# Mutating a minibinder against a YprB ribonuclease H-like protein

The target was a bacterial YprB ribonuclease H-like domain-containing protein.

Target sequence: MEAYLDIETTGLSPYQSELTVIGIHLVNGDSIPGLIQLVGKECTAENVMASLAGTDILYTYNGKGFDLPFIHRKLGIDLSRHFNHRDLMFDCWDKNLKGGLKKVECQLGISRELTEVNGYIAVQLWWSYINNFDTRALKTLLAYNREDVVNLKTLKDMLLNNCTY

Starting binder: DDDDDVLFSKEEIKEFLKEAKEELKELKDDDGDIADKWKKEIKEIIKTAEYLLDNSDDDQVKAPAAAFFMKEFNQ

The predicted pose of the binder on its target:
Amino acid sequence: MEAYLDIETTGLSPYQSELTVIGIHLVNGDSIPGLIQLVGKECTAENVMASLAGTDILYTYNGKGFDLPFIHRKLGIDLSRHFNHRDLMFDCWDKNLKGGLKKVECQLGISRELTEVNGYIAVQLWWSYINNFDTRALKTLLAYNREDVVNLKTLKDMLLNNCTY
Amino acid sequence: DDDDDVLFSKEEIKEFLKEAKEELKELKDDDGDIADKWKKEIKEIIKTAEYLLDNSDDDQVKAPAAAFFMKEFNQ
């Protein structure tokens, strides 16, 4: 089983910021893919480990530099010690595809509906939800996170020809 | 709490530096507490990247994992 993980946060530093969403796209061959999104207080080590149970390979984009260290600092678990982690940013670099996920998506023709949302805007959406009870802002944040983990699967397939166990 | 050190190549650090500068440029006209915090964190990434590139002879550089926290690079 393959997992595609992306986090949302209130900032870049885990010392001054919190997890807001942990998105996990689960793929098992031709089975219907799963989506788990842990929100706010649901972002716990127990819930992350339960959501990833049975994962053979964990894919991220820049998870070496961001997602995994952030999770480790906030939740006390090092996912690279529990799962076979592959950071697709470096697979992109091997093919001279440089920059953020959206830039690489454009280079490869991977479509995205939420082109105006990024990590900075995601922080604004979170606080609009928390401070103003704006549930549409939360829906947008979750849609952005979902798009990231779904597109990460598409990216993996293009880079690696969808190798399976 | 610093046992999270990660090996980065100079090429990785140069890319983080490039993307951080582009992100800071895109936020140039944004104001407010969220924007100020985001810009400050990006400036810290830039400073750290420049320091490591200037002060490392080895192609592999050991740095705290938090040194280059970039969630989204330039769109």
């Amino acid at each position: 089983m393959e997992a595609y993980l992306d986090i949302e946060t209130t900032g870049l530093s885990p010392y001054q910021s919190e997890l807001t969403v942990i998105g996990i796209h689960l793929v098992n061959g031709d089975s219907i893919p799963g989506l788990i999104q842990l929100v706010g207080k649901e972002c716990t080590a127990e819930n992350v480990m339960a959501s990833l149970a049975g994962t053979d390979i964990l894919y991220t984009y820049n998870g070496k530099g961001f997602d995994l260290p952030f999770i480790h600092r906030k939740l006390g678990i090092d996912l690279s010690r529990h799962f076979n982690h592959r950071d697709l940013m470096f697979d992109c670099w091997d093919k001279n595809l440089k920059g953020g996920l959206k830039k690489v998506e454009c280079q490869l023709g991977i479509s995205r509906e939420l082109t105006e949302v990024n990590g900075y805007i995601a922080v604004q959406l979170w606080w609009s939800y928390i401070n103003n009870f704006d549930t549409r802002a939360l829906k947008t944040l979750l849609a952005y996170n979902r798009e990231d983990v779904v597109n990460l699967k598409t990216l993996k397939d293009m880079l690696l020809n969808n190798c399976t166990y | 709490d610093d046992d999270d050190d990660v090996l980065f190549s100079k090429e990785e650090i140069k890319e983080f530096l490039k993307e951080a500068k582009e992100e800071l440029k895109e936020l140039k006209d944004d104001d407010g507490d969220i924007a100020d915090k985001w810009k400050k964190e990006i400036k810290e990434i830039i400073k750290t990247a420049e320091y490591l590139l200037d002060n490392s002879d080895d192609d592999q550089v050991k740095a705290p994992a938090a040194a280059f926290f970039m969630k989204e690079f330039n769109q």

Every structure and binding effect described here was computed, not measured.

## 1. F16Y+K71H

Binder Phe16 rested against target Met89. Binder Lys71 formed salt bridges with target Asp6 and Glu8, hydrogen-bonded to the Ile7 backbone and touched Phe66. In the computational screen, this mutant was predicted to leave binding about unchanged, so the starting design remained the baseline.

Tyr16 added a hydrogen bond to target Asn62, while His71 kept only Phe66. Gain and loss may have cancelled.

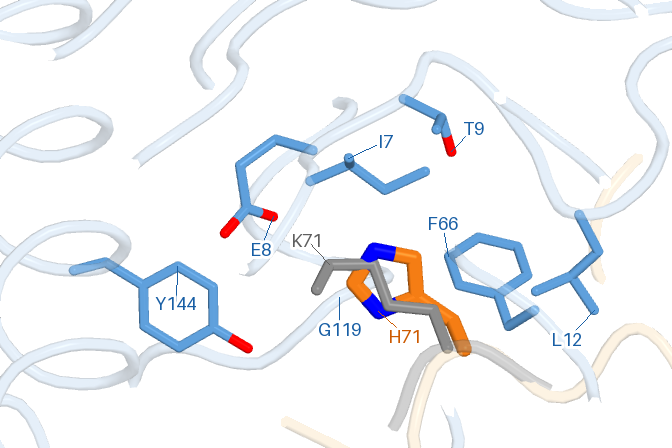
K71H is shown with the old side chain gray, the new one orange, and target residues including Ile7, Glu8 and Phe66 blue. Each close-up shows one of several predicted models, with close polar atoms joined by dashes; only those that persist from model to model count as bonds in the text.

## 2. D30E+F73Y

Binder Asp30 packed against and hydrogen-bonded to target Tyr120, and binder Phe73 grazed target Gly100. With these mutations, the complex was expected to form about as readily, and the baseline stood.

The longer Glu30 lost the hydrogen bond, and Tyr73 only brushed target Asn118, suggesting that the bond was dispensable here.

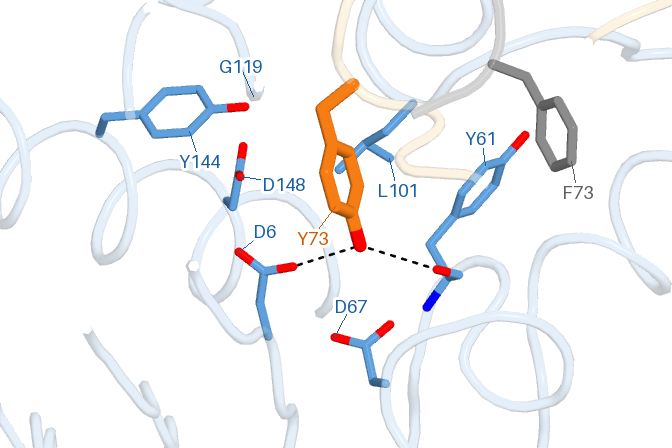
F73Y appears near target Tyr61, Tyr144 and Asp148, with the old binder laid onto the new pose.

## 3. E19R+K37T

Binder Glu19, in the first helix, lay against target Gly99. Lys37, in the second, hydrogen-bonded to target Ser17 and the Gln16 backbone. The pair weakened predicted affinity and was dropped.

Neither new residue could be placed reliably. Threonine may have been too short to replace lysine's bonds, though the charge reversal could equally have been responsible.

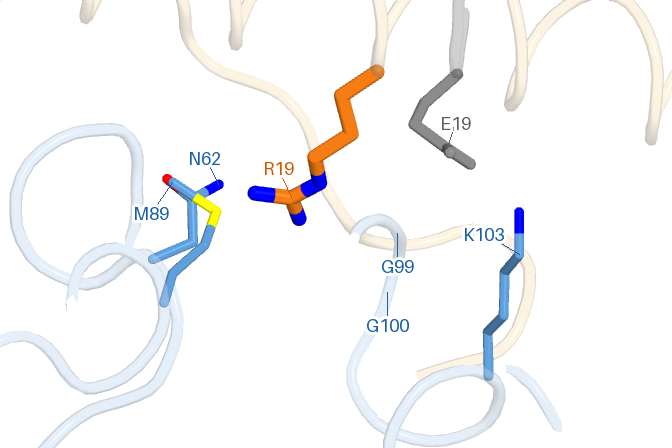
E19R is shown with target Gly99, Gly100 and Lys103.

## 4. F69L+F73H

In the binder's C-terminal loop, Phe69 sat on target Leu12, Pro14 and Phe66, while Phe73 skimmed Gly100. Modelling placed this mutant below the baseline.

No trustworthy pose emerged, so poorer coverage of that hydrophobic patch by leucine was only a guess.

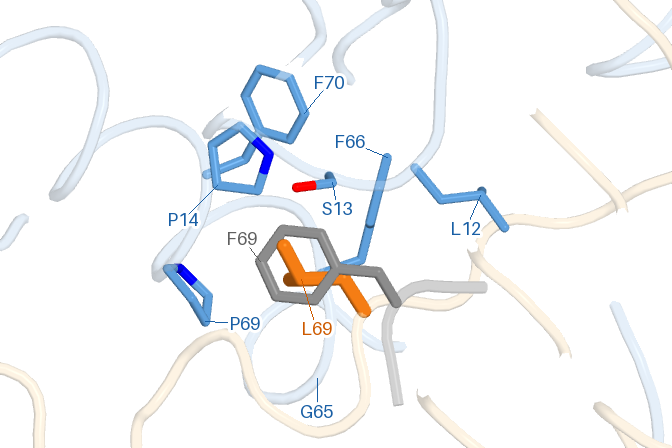
F69L is shown with target Leu12, Pro14 and Phe66.

## 5. D30R+F69M

This mutant replaced binder Asp30, bonded to target Tyr120, and binder Phe69, on the hydrophobic patch. The screen predicted essentially unchanged binding, and neither mutation was kept.

Arg30 lay against Tyr120 without the hydrogen bond. Met69 touched target Pro14, Phe66, Pro69 and Phe70, so a long, flexible hydrophobe could apparently stand in for the ring.

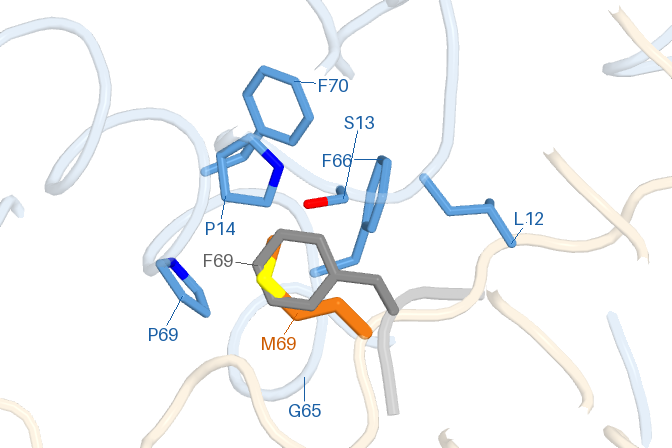
F69M is shown with target Pro14, Phe66, Pro69 and Phe70.

## 6. E12Q+F68V

Binder Glu12, in the first helix, lay against target Phe90 and Trp93, while binder loop residue Phe68 hardly reached target Gly65. With both mutations, the complex was predicted to form far more readily, and this became the baseline.

Gln12 kept Trp93, and Val68 only grazed target Asn62 and Gly65. Elsewhere, binder Phe8, Glu41 and Asn74 gained contacts with target Phe90, Ser13 and Gly100, respectively, though some with Lys64 and Lys98 were lost. Removing a charge beside aromatic rings, or trimming an underused ring, may have let the binder settle better.

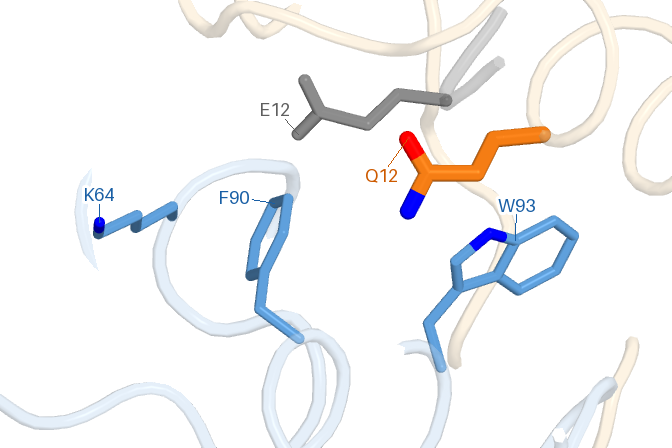
E12Q is shown with target Lys64, Phe90 and Trp93.

## 7. K37L+Q75N

Binder Lys37 hydrogen-bonded to target Gln16 and Ser17, and the binder's terminal Gln75 held target Lys102 through packing and a backbone hydrogen bond. Predicted affinity fell sharply.

Leu37, whose side chain cannot hydrogen-bond, merely brushed Gln16, and Asn75 had no stable partner. Either loss could have explained the fall.

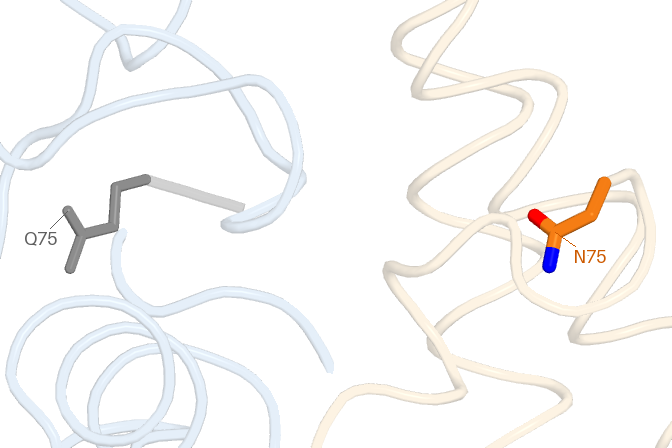
Q75N appears with the old binder laid onto the new pose and no target residue close enough to draw.

## 8. D2Y+A35L

Binder Asp2 had no lasting contact, and Ala35, in the second helix, sat against target Tyr120. The calculation ranked this mutant below the baseline.

Tyr2 found no partner either. Leu35 still touched Tyr120, but binder Asp30 lost its hydrogen bond there, perhaps because leucine crowded the site.

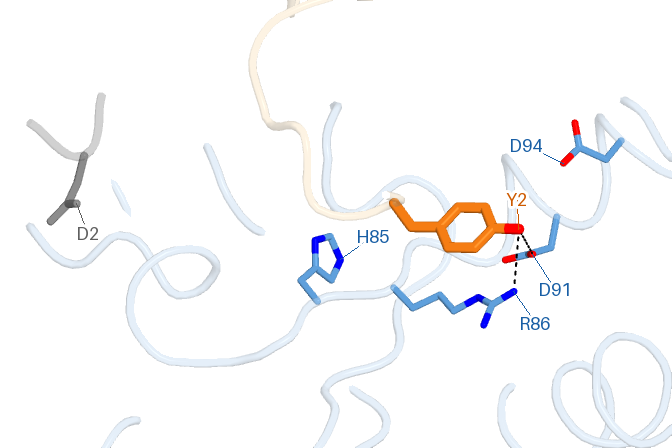
D2Y appears near target His85, Arg86, Asp91 and Asp94, with the old binder laid onto the new pose.

## 9. L7E+E72N

Leu7, in the binder's strand, grazed target Phe90. Binder Glu72 contacted target Leu12, Phe66 and Gly119 but lay close to the acidic Asp6 and Glu8. The screen predicted stronger binding, and both mutations joined the baseline.

Glu7 remained marginal, whereas Asn72 hydrogen-bonded to target Asn62 and packed against Gly100. Relief of charge repulsion was a plausible reason, though E72N was never tested alone.

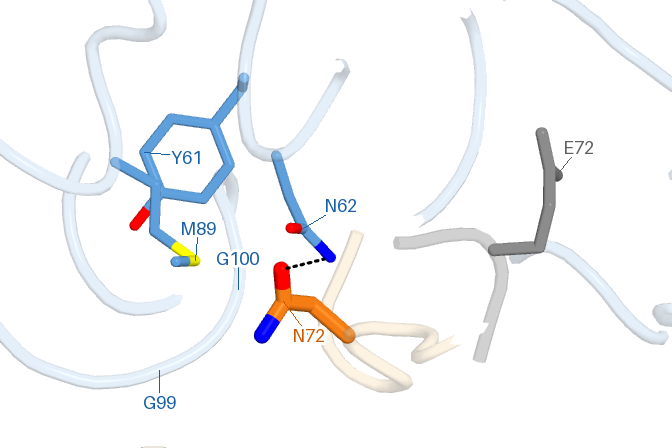
E72N appears near target Asn62 and Gly100, with the old binder laid onto the new pose.

## 10. D4E+K40R

Neither Asp4, in the binder's N-terminal loop, nor Lys40, in its second helix, touched the target consistently. With these mutations, the complex was expected to form more readily, and both were carried forward.

Glu4 just reached target His72, and Arg40 target Gln16, while binder Glu11 gained packing against target Trp93. These small changes did not clearly explain the gain.

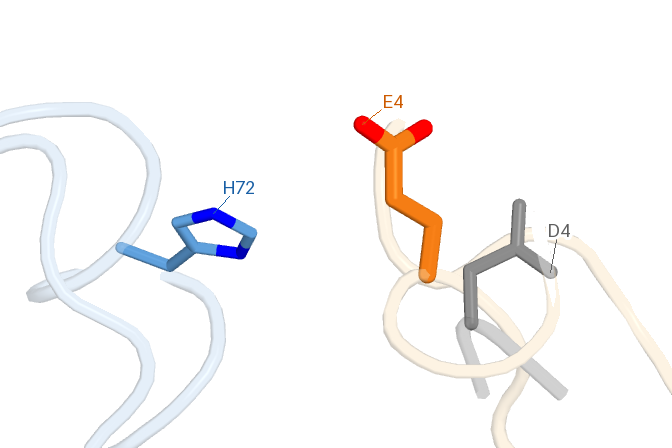
D4E is shown with target His72.

## 11. A66R+F73I

Binder Ala66 made a backbone hydrogen bond to target Tyr15, and binder Phe73 now rested on target Leu12. This pair lowered computed affinity.

Arg66 preserved the bond, but Ile73 scarcely reached Leu12, and binder Asn74 lost its packing against target Lys102. The smaller side chain at 73 may have loosened the tail.

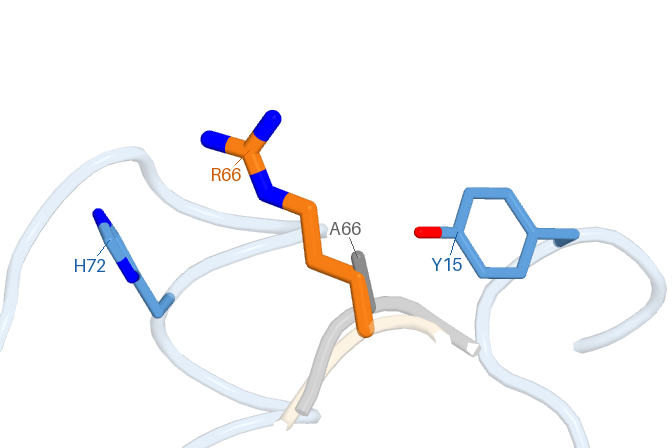
A66R is shown with target Tyr15 and His72.

## 12. F16Y+M70Y

Binder Phe16 packed against target Asn62 and Met89, while the backbone of binder Met70 hydrogen-bonded to target Asn62 and Gly65. Modelling put this mutant far below the baseline.

Both tyrosines made only glancing contacts, and those backbone bonds disappeared. A bulky ring at 70 may have displaced the loop.

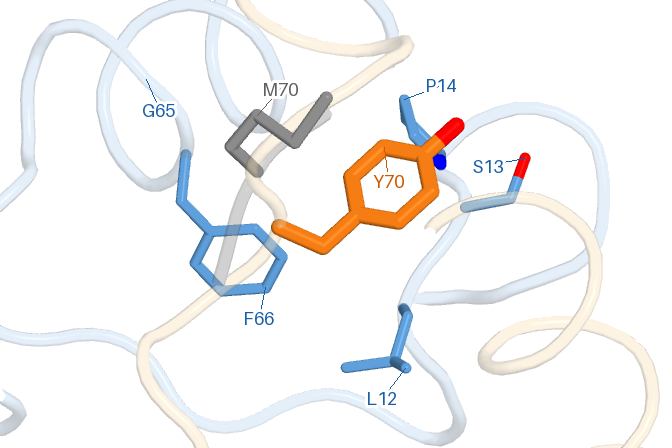
M70Y is shown with target Pro14, Gly65 and Phe66.

## 13. F69L+N72H

Binder Phe69 covered target Pro14, Tyr15 and Pro69, and binder Asn72 lay against target Gly100. The screen predicted much weaker binding.

Neither replacement held a steady contact, and binder Ala66 lost its bond to target Tyr15, suggesting that this stretch of loop had peeled away.

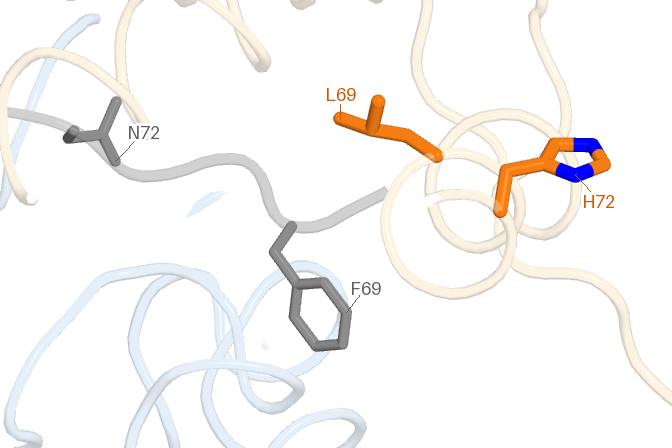
F69L+N72H appears with the old binder laid onto the new pose and no target residue close enough to draw.

## 14. K10R+W38F

Binder Lys10 had no regular partner, whereas Trp38, in the second helix, spanned target Gly11, Leu12, Gly119, Tyr120 and Val123. The mutant complex was predicted to form less readily.

Arg10 stayed unengaged, and Phe38 retained only Leu12 and Tyr120. The smaller ring probably could not cover what the indole had.

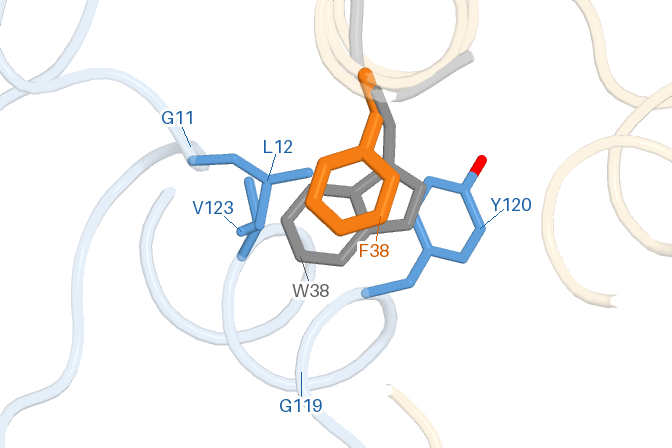
W38F is shown with target Gly11, Leu12, Gly119, Tyr120 and Val123.

## 15. F16Y+F69L

Binder Phe16 contacted target Asn62 and Met89, and binder Phe69 lay across target Pro14, Tyr15 and Pro69. Together, the mutations reduced modelled affinity.

Tyr16 hydrogen-bonded to Asn62 and kept Met89, but Leu69 lost Tyr15. Thinner packing may have outweighed the new bond.

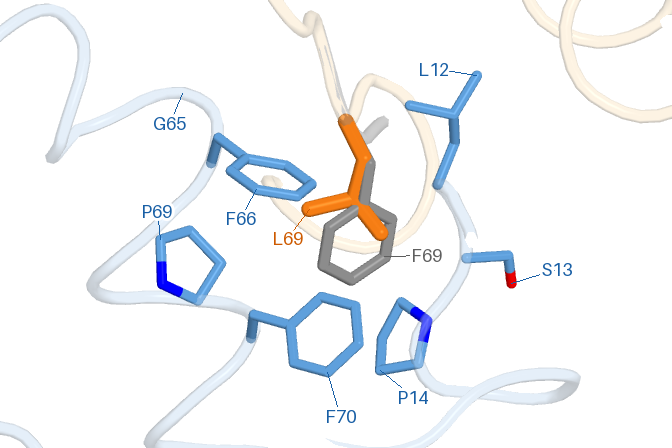
F69L is shown with target Pro14, Phe66 and Pro69.

## 16. F16Y+W38F

This mutant altered both binder helices, at Phe16 beside target Asn62 and Met89, and at Trp38 between target Leu12 and Tyr120. The prediction placed it far below the baseline.

The pose shifted. Tyr16 bonded to Asn62 and reached target Trp93, while Phe38 lost target Leu12 and Gly119. Changing both rings may have unseated the binder despite the extra contacts at 16.

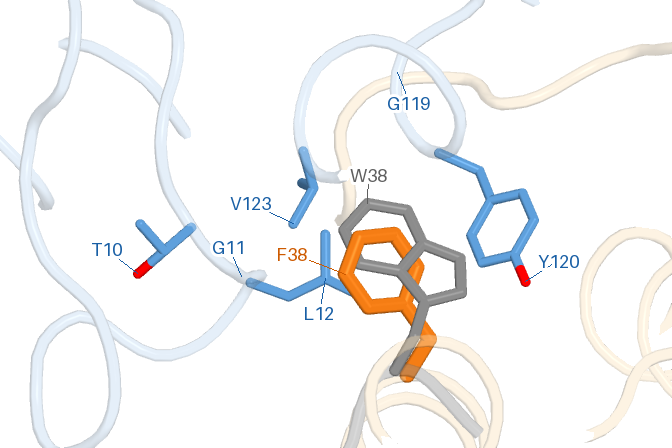
W38F is shown with target Gly11, Tyr120 and Val123.

## What the target wants from a binder

The best design was mutant 10, carrying D4E+L7E+E12Q+K40R+F68V+E72N. It was predicted to bind far better than the start, with a confidently modelled interface.

Final binder: DDDEDVEFSKEQIKEFLKEAKEELKELKDDDGDIADKWKREIKEIIKTAEYLLDNSDDDQVKAPAAAVFMKNFNQ

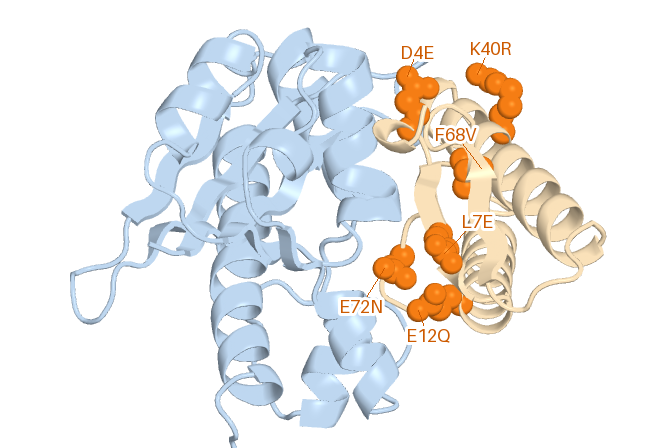
The final complex is shown with the target pale blue, the binder pale orange and the side chains that differ from the start as orange spheres.

Because mutations came in pairs, preferences at single positions remained inferences. The predictions favored large hydrophobes on the binder: Trp38 between target Leu12 and Tyr120, Phe8 and Phe16 around target Met89, Phe73 on target Leu12, and Phe69 across target Pro14, Tyr15 and Pro69. Methionine was tolerated at 69 in the starting design.

They also favored long polar side chains, binder Lys37 and Glu41, bonding to the target loop from Thr10 to Ser17, with backbone bonds from binder Ala66 and Met70 pinning the tail. Neutral amides suited binder position 12, beside target aromatics, and position 72, where glutamate had faced target acids.

The changes to avoid, judging by the mutants predicted to be weaker, were short side chains at binder position 37, a smaller ring at 38, leucine at 69, and extra bulk at 35 or 70. Tyrosine at 16 could add a hydrogen bond, but never accompanied a predicted gain.